The binder covered a mostly helical surface of a reverse transcriptase zinc-binding domain-containing protein from Gymnopus androsaceus JB14, where valine, phenylalanine and tryptophan side chains lay among charged and polar residues. The binder was an antibody Fv, and numbering runs sequentially along each chain. All structures and binding changes were computed rather than measured.

Target sequence: MGKRQTSLIVQLRSGHISLNLHLHRIHKSDTPHCPHCSLQGRRIPESVKHFILECPAYNVERFWLRGKVGRDANSLKALLAKEKMMKALVAYVDRTKRLRNIFGDAPPN

Starting design: VH: EVQLQQSGAELVRAGSSVKMSCKASGYTFTRGPINWVKQRPGQGLEWIGYIFPYYDFIKYNEKFKGKTTLTVDKSSSTAYMQLRSLTSEDSAVYFCARVDLGQVYDGMPYWGQGTTLTVSS VL: DIQMTQTTSSLSASLGDRVTISCRASQDISSYLNWYQQKPDGTVKLLIYYSSKLQSGVPSRFSGSGSGTDYSLTISNLEQEDIATYFCQQDYSPPLTFGGGTKLEIK

Folding the sequences together gives this model.
Amino acid sequence: MGKRQTSLIVQLRSGHISLNLHLHRIHKSDTPHCPHCSLQGRRIPESVKHFILECPAYNVERFWLRGKVGRDANSLKALLAKEKMMKALVAYVDRTKRLRNIFGDAPPN
Amino acid sequence: EVQLQQSGAELVRAGSSVKMSCKASGYTFTRGPINWVKQRPGQGLEWIGYIFPYYDFIKYNEKFKGKTTLTVDKSSSTAYMQLRSLTSEDSAVYFCARVDLGQVYDGMPYWGQGTTLTVSS
Amino acid sequence: DIQMTQTTSSLSASLGDRVTISCRASQDISSYLNWYQQKPDGTVKLLIYYSSKLQSGVPSRFSGSGSGTDYSLTISNLEQEDIATYFCQQDYSPPLTFGGGTKLEIK
Repeated sequence: MGKRQTSLIVQLRSGHISLNLHLHRIHKSDTPHCPHCSLQGRRIPESVKHFILECPAYNVERFWLRGKVGRDANSLKALLAKEKMMKALVAYVDRTKRLRNIFGDAPPN
Repeated sequence: EVQLQQSGAELVRAGSSVKMSCKASGYTFTRGPINWVKQRPGQGLEWIGYIFPYYDFIKYNEKFKGKTTLTVDKSSSTAYMQLRSLTSEDSAVYFCARVDLGQVYDGMPYWGQGTTLTVSS
Repeated sequence: DIQMTQTTSSLSASLGDRVTISCRASQDISSYLNWYQQKPDGTVKLLIYYSSKLQSGVPSRFSGSGSGTDYSLTISNLEQEDIATYFCQQDYSPPLTFGGGTKLEIK
């Protein structure tokens, strides 16, 4: 993995990544909630766990990830610990477009 | 109503190829992966693979990778399975079945009626 | 590959009975186990997913249980329409694999 991809994995492990739960903690977002779930009337924190494992906005991307790594796609620990899984996880993040300009991007909308 | 309508029974000669269809309705076709399952007479069910039209992504059971080709036509909401180099071992009922992506835990809730393939020598 | 074993290939029971069909995986599948019903006419229906979750539209007399390698399907108050073959299936790891089936007949 390159430096950009390794940085993404480090950010996902720490939760210090441009998702609303983190951005709210550092006063860069008015809400800690997932924007997609909020549009459905659900007040769900946009944590790393929610983004990778739970958010229904990414069901198609998550199913693709399950095709790559099997049900280890449901284990955040496995996805963040094993090199093969981490490559697939980086591809998942790219496919979601949620963090499309990871290193130069403004805070999420 | 989600429906999967499969093509009719096929009688084909050994050594030839066959292509069967699974026409989907009642949902957004590209967001519903289509599995294919083989059932030989008096035997259990054997997973062939799936095609995910959203990504044009295919996952094969290794046993079938050289035997089968899975494709879709998005404009007609139809999935296809082609079997080549047919032998008597390919005589079976073939099902298509759809995954429901609405939940993390999601067996295959929607099945076609099956297509019977008979391979003659 | 994960092998799924249903040691009972055929089972006879009376209307109103409670029956249990067993399924064993060759390794821990973490409850990623589904149950399907195939009627004599060949139609296939999902009954139970993730070991114990009842699929929409399935009568509540069907239930699933188990964890790790050992799973079961229970049918309470057996009805005539329950004449079918029942398959377990794991979706923990590809290739997806099915048990050999248990054929249920009414005495």

Each candidate was compared with the baseline, the best design up to that point.

## Candidate 1

Light Tyr92, which rested against target Arg71, was mutated to Glu. For binding, the mutation was predicted to be strongly detrimental. No reliable pose emerged, although repulsion from nearby target Asp72 may have contributed.

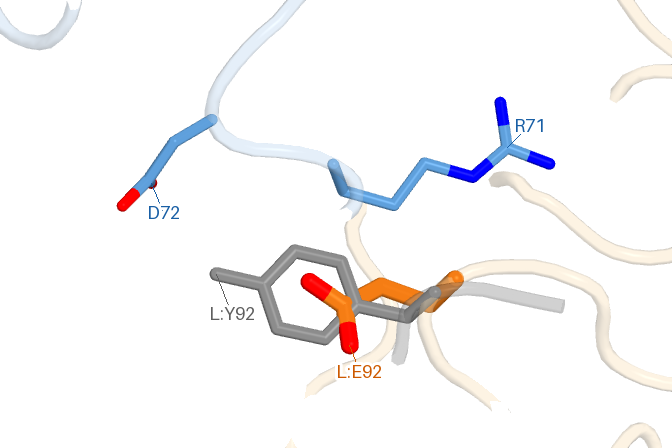
Light Tyr92 to Glu near target Arg71 and Asp72, with the old side chain gray, the new one orange and target residues blue. In every panel, a dashed line is a polar contact in that particular model; the text counts only contacts that most of the models share.

## Candidate 2

Heavy Lys59, which grazed target Gly67, was mutated to Tyr. According to the prediction, the variant bound less well than the baseline. It could not be placed with confidence, so the contacts offered no explanation.

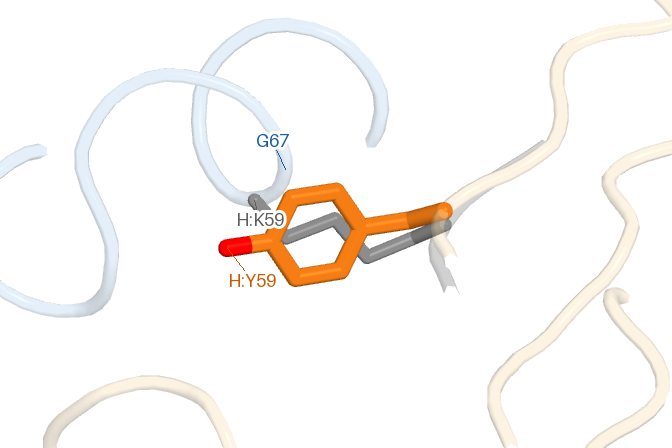
Heavy Lys59 to Tyr near target Gly67.

## Candidate 3

Light Asp91, which formed a salt bridge and a backbone hydrogen bond with target Arg71, was mutated to Ala. Modelled target engagement was comparable to the baseline. The backbone bond survived and heavy Asp106 gained contact with target Phe63, suggesting that this salt bridge was dispensable.

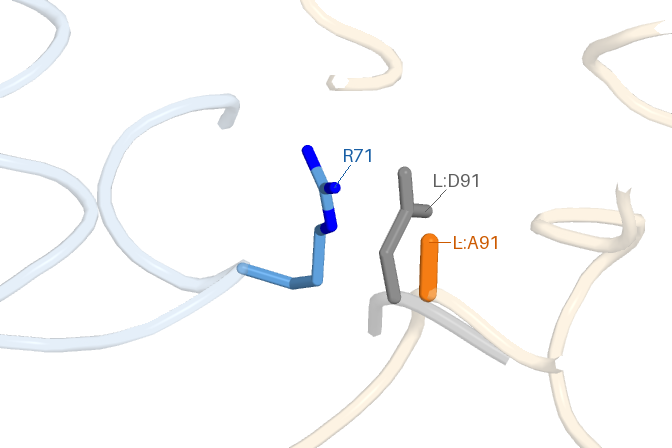
Light Asp91 to Ala beside target Arg71.

## Candidate 4

Light Asp91, still paired with target Arg71 in the baseline, was mutated to Glu. For predicted binding, the mutation was neutral. Glu kept the backbone bond but formed its salt bridge with target Arg66. Heavy Asp106 lost its bridge to target Arg71, while heavy Phe52 met target Trp64 and heavy Tyr105 met target Asn59 and Phe63. These gains and losses may have cancelled.

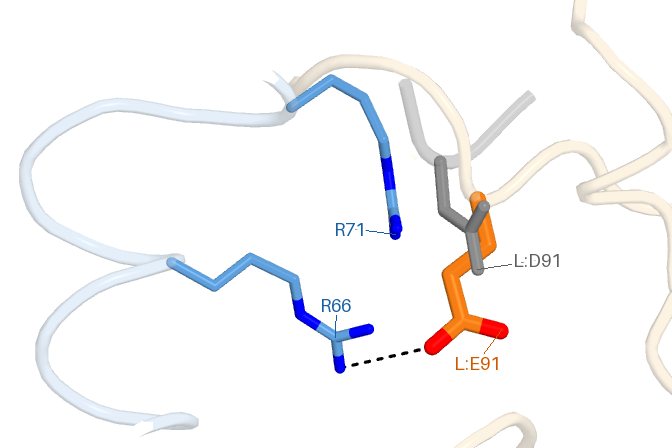
Light Asp91 to Glu with target Arg66 and Arg71.

## Candidate 5

The same partner of target Arg71, light Asp91, was mutated to Phe. The variant was predicted to bind far worse than the baseline and had no dependable pose. Since Ala and Glu were both tolerated, the bulky ring was a likelier cause than the lost charge.

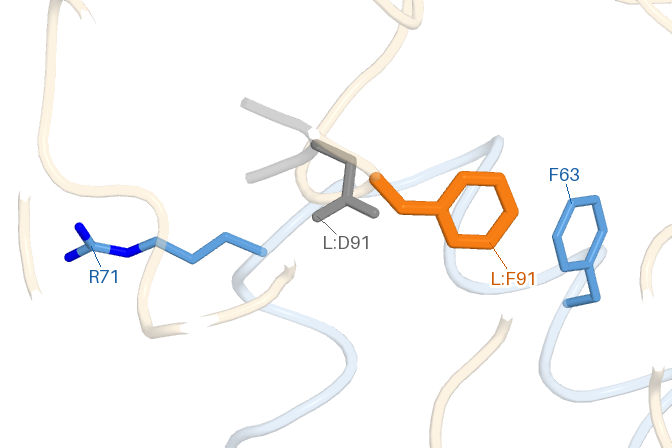
Light Asp91 to Phe with target Phe63 and Arg71.

## Candidate 6

Heavy Phe57, which lay against target Gly67, was mutated to Gln. Computed target engagement improved, and this candidate became the baseline. Gln packed against target Trp64 and hydrogen-bonded to its backbone. The amide probably satisfied an exposed main-chain group, which a phenyl ring could not do.

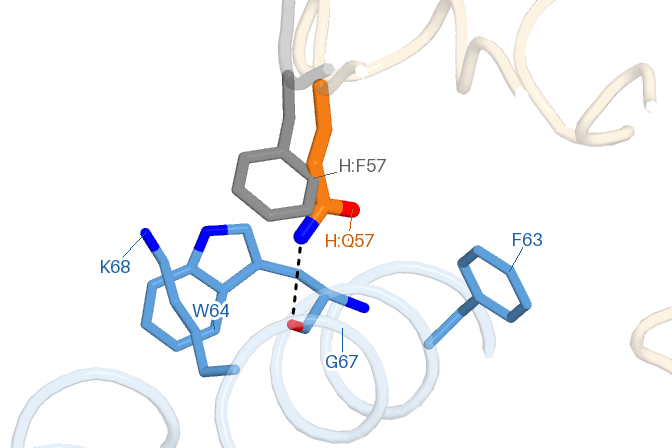
Heavy Phe57 to Gln with target Phe63, Trp64, Gly67 and Lys68.

## Candidate 7

Heavy Tyr54, which contacted target Val60, was mutated to Arg. The mutation was detrimental to predicted binding. Arg still reached target Val60 and heavy Phe52 gained contact with target Trp64, but heavy Asp106 lost its salt bridge to target Arg71. A flexible, charged side chain may have covered the nonpolar valine less well than the ring.

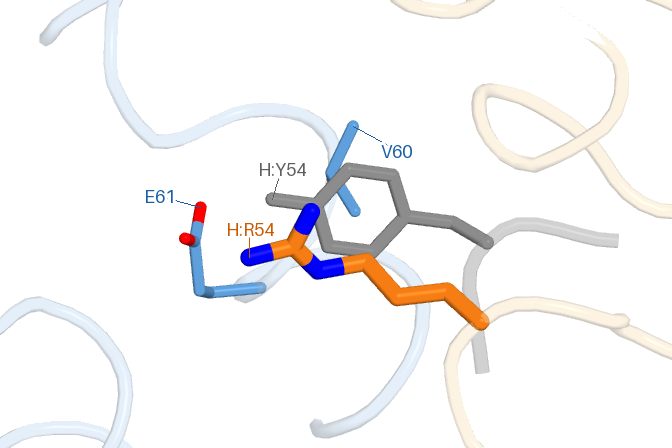
Heavy Tyr54 to Arg near target Val60 and Glu61.

## Candidate 8

Heavy Tyr55, which lay across target Val60, Glu61, Trp64 and Arg95, was mutated to Ala. According to the prediction, the variant bound about as well as the baseline. Ala only brushed target Trp64 and Arg95, but its neighbors appeared to compensate: heavy Phe52 and Tyr54 met target Trp64, and heavy Tyr54 hydrogen-bonded to target Arg95.

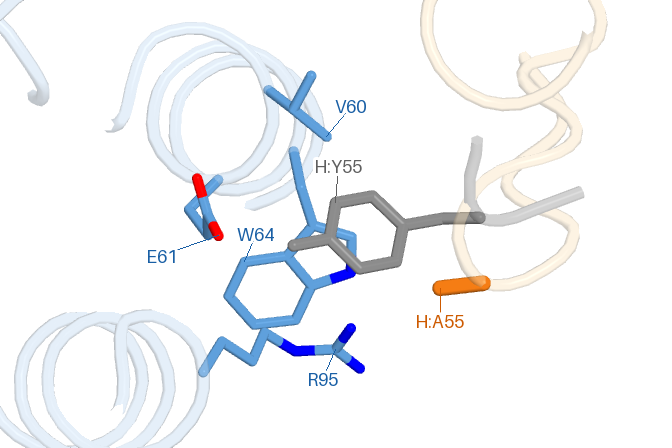
Heavy Tyr55 to Ala with target Val60, Glu61, Trp64 and Arg95.

## Candidate 9

Heavy Tyr54, packed against target Val60, was mutated to Val. Modelled engagement was reduced relative to the baseline. The shorter side chain scarcely reached target Val60, and heavy Tyr55 lost contact with target Glu61, although heavy Val99 met target Phe63. Together with the Arg result, this suggested that the aromatic ring was useful in this background.

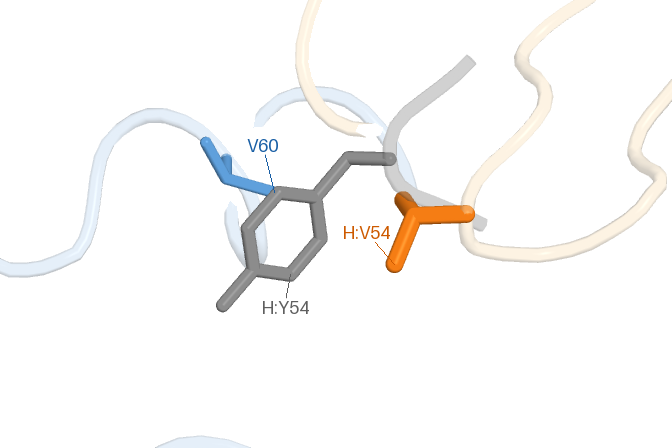
Heavy Tyr54 to Val beside target Val60.

## Candidate 10

Heavy Tyr54 to Arg, heavy Leu101 to Pro, heavy Val104 to Lys and light Tyr92 to Asn were combined. Heavy Tyr54 had contacted target Val60, and light Tyr92 target Arg71. Heavy Leu101 had covered target Asn59, Val60 and Phe63, with a backbone bond to the asparagine, while heavy Val104 had only skimmed target Leu53, Arg71 and Asn74.

For predicted binding, the combination was beneficial, and it became the baseline. Heavy Pro101 preserved the leucine's contacts, and heavy Lys104 made a backbone hydrogen bond to target Arg71 and lay against target Asn74. Heavy Arg54 and light Asn92 made only marginal contact. Heavy Phe52, Val99 and Gln103 gained packing against target Trp64, Phe63 and Glu54, respectively, whereas heavy Tyr55 left target Val60 and Glu61, and heavy Asp106 lost its bridge to target Arg71. A stiffer, better anchored CDR-H3 may have outweighed heavy Arg54, which was unfavorable alone, but no single mutation could be credited.

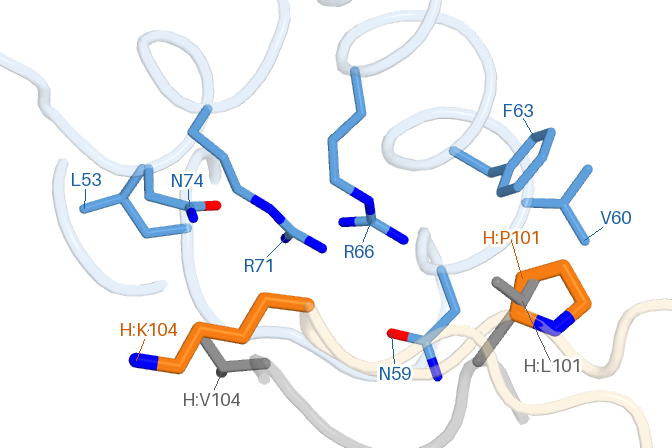
Heavy Leu101 to Pro and Val104 to Lys with target Asn59, Val60, Phe63, Arg71 and Asn74.

## Candidate 11

Heavy Phe52, which sat on target Val60, Phe63 and Trp64, was mutated to Leu. The variant was predicted to bind better than the baseline and replaced it. Leu kept the same partners, while target Glu61 gained a salt bridge with heavy Arg31 and both packing and a hydrogen bond with heavy Tyr55. The smaller hydrophobic side chain probably let neighboring residues settle closer.

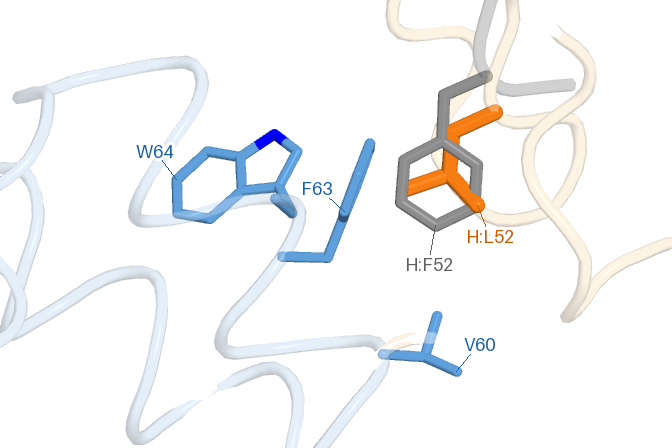
Heavy Phe52 to Leu with target Val60, Phe63 and Trp64.

## Candidate 12

Heavy Leu52 to Gly, heavy Tyr55 to Phe, light Asp91 to Glu and light Asn92 to Asp were combined. The heavy residues had together covered target Val60, Glu61, Phe63, Trp64 and Arg95, and both light residues had bonded to target Arg71. Computed engagement fell far below the baseline, and no trustworthy pose was obtained. Lost hydrophobic packing, the missing tyrosine hydroxyl and added negative charge near target Asp72 were plausible causes that could not be separated.

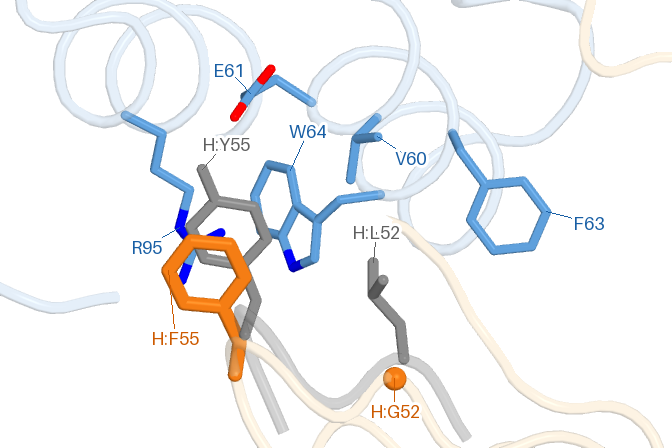
Heavy Tyr55 to Phe and Leu52 to Gly, laid onto the baseline pose, with target Val60, Glu61, Phe63, Trp64 and Arg95.

## Candidate 13

Heavy Arg31 to Lys, heavy Gly102 to Asp, heavy Gln103 to Pro and light Pro94 to Leu were combined. Heavy Arg31 had engaged target Val60 and Glu61, and heavy Gly102 had grazed target Asn59 and Arg66. Heavy Gln103 had contacted target Glu54, Arg62 and Arg66, while light Pro94 had no persistent contact.

The set was neutral for predicted binding. The salt bridge to target Glu61 and the backbone bonds to target Asn59 and Arg62 disappeared, along with some packing. New contacts of heavy Arg54, Lys59 and Asp106 with target Val60, Gly67 and Arg71, respectively, may have offset these losses.

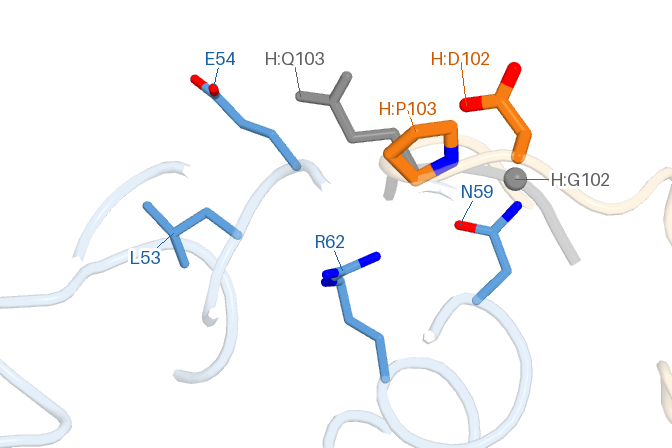
Heavy Gln103 to Pro and Gly102 to Asp with target Leu53, Glu54, Asn59 and Arg62.

## Candidate 14

Heavy Arg31 to Phe, heavy Pro101 to Trp, heavy Asp106 to Tyr and light Asn92 to Trp were combined. Heavy Arg31 and Asp106 had formed salt bridges with target Glu61 and Arg66, respectively. Heavy Pro101 had covered target Asn59, Val60 and Phe63, and light Asn92 had made a backbone bond to target Arg71.

According to the prediction, the variant bound far worse than the baseline. Every new ring touched the target, but the pose shifted, both salt bridges vanished, and heavy Trp101 missed target Phe63. Crowding and lost charge pairing probably outweighed a new bridge from heavy Arg54 to target Glu61, although individual effects were unresolved.

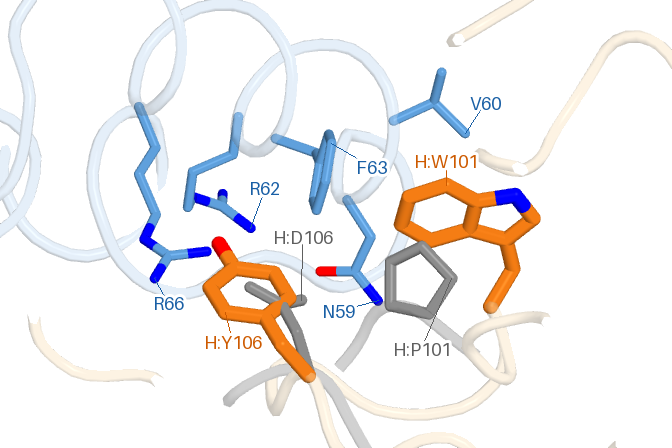
Heavy Pro101 to Trp and Asp106 to Tyr, with the old binder laid onto the new pose, near target Asn59, Val60, Arg62, Phe63 and Arg66.

## Candidate 15

Heavy Gln103, which packed against target Glu54 and made backbone bonds to target Arg62 and Arg66, was mutated to Pro. Predicted engagement was comparable to the baseline, which was retained. Pro kept only the bond to target Arg66, but a new backbone bond from heavy Gly102 to that arginine possibly compensated.

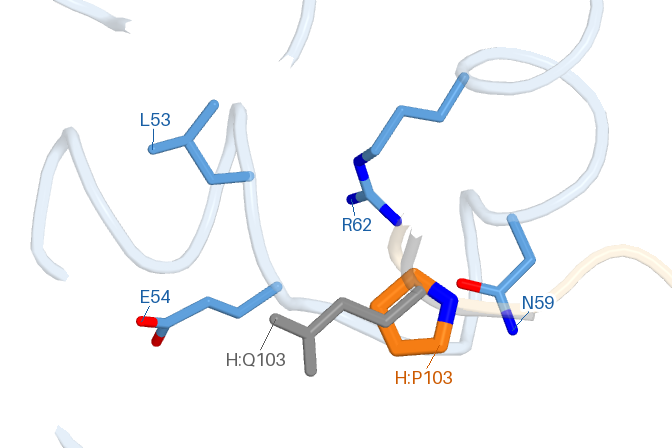
Heavy Gln103 to Pro with target Leu53, Glu54, Asn59 and Arg62.

## Final design and target preferences

Candidate 11 was the best design and was predicted to bind far better than the starting Fv. It carried heavy Leu52, Arg54, Gln57, Pro101 and Lys104, together with light Asn92.

Final design: VH: EVQLQQSGAELVRAGSSVKMSCKASGYTFTRGPINWVKQRPGQGLEWIGYILPRYDQIKYNEKFKGKTTLTVDKSSSTAYMQLRSLTSEDSAVYFCARVDPGQKYDGMPYWGQGTTLTVSS VL: DIQMTQTTSSLSASLGDRVTISCRASQDISSYLNWYQQKPDGTVKLLIYYSSKLQSGVPSRFSGSGSGTDYSLTISNLEQEDIATYFCQQDNSPPLTFGGGTKLEIK

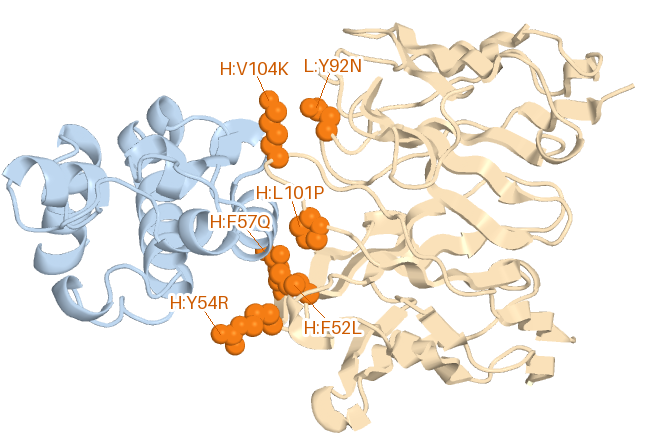
The final complex, with the target pale blue, the binder pale orange and side chains that differ from the start as orange spheres.

The predictions favored close nonpolar packing over target Val60, Phe63 and Trp64, supplied by heavy Pro33, Tyr50, Leu52, Val99 and Pro101. The gains traceable to single mutations came from a medium-sized aliphatic side chain at heavy position 52 and a hydrogen-bonding amide at heavy position 57.

Around this core, the favored design paired target Glu61 with heavy Arg31 and Tyr55, and target Arg66 with heavy Asp106. Target Arg71 was held by light Tyr32 and by backbone bonds involving heavy Lys104 and light Asp91 and Asn92. Ala at heavy position 55, Pro at heavy position 103, and Ala or Glu at light position 91 were tolerated where tested.

The predictions disfavored Phe at light position 91, Glu at light position 92, Tyr at heavy position 59, and replacing heavy Tyr54 with Arg or Val alone. They also weighed against the combinations that stripped heavy position 52 of its side chain or introduced several large aromatic residues at once.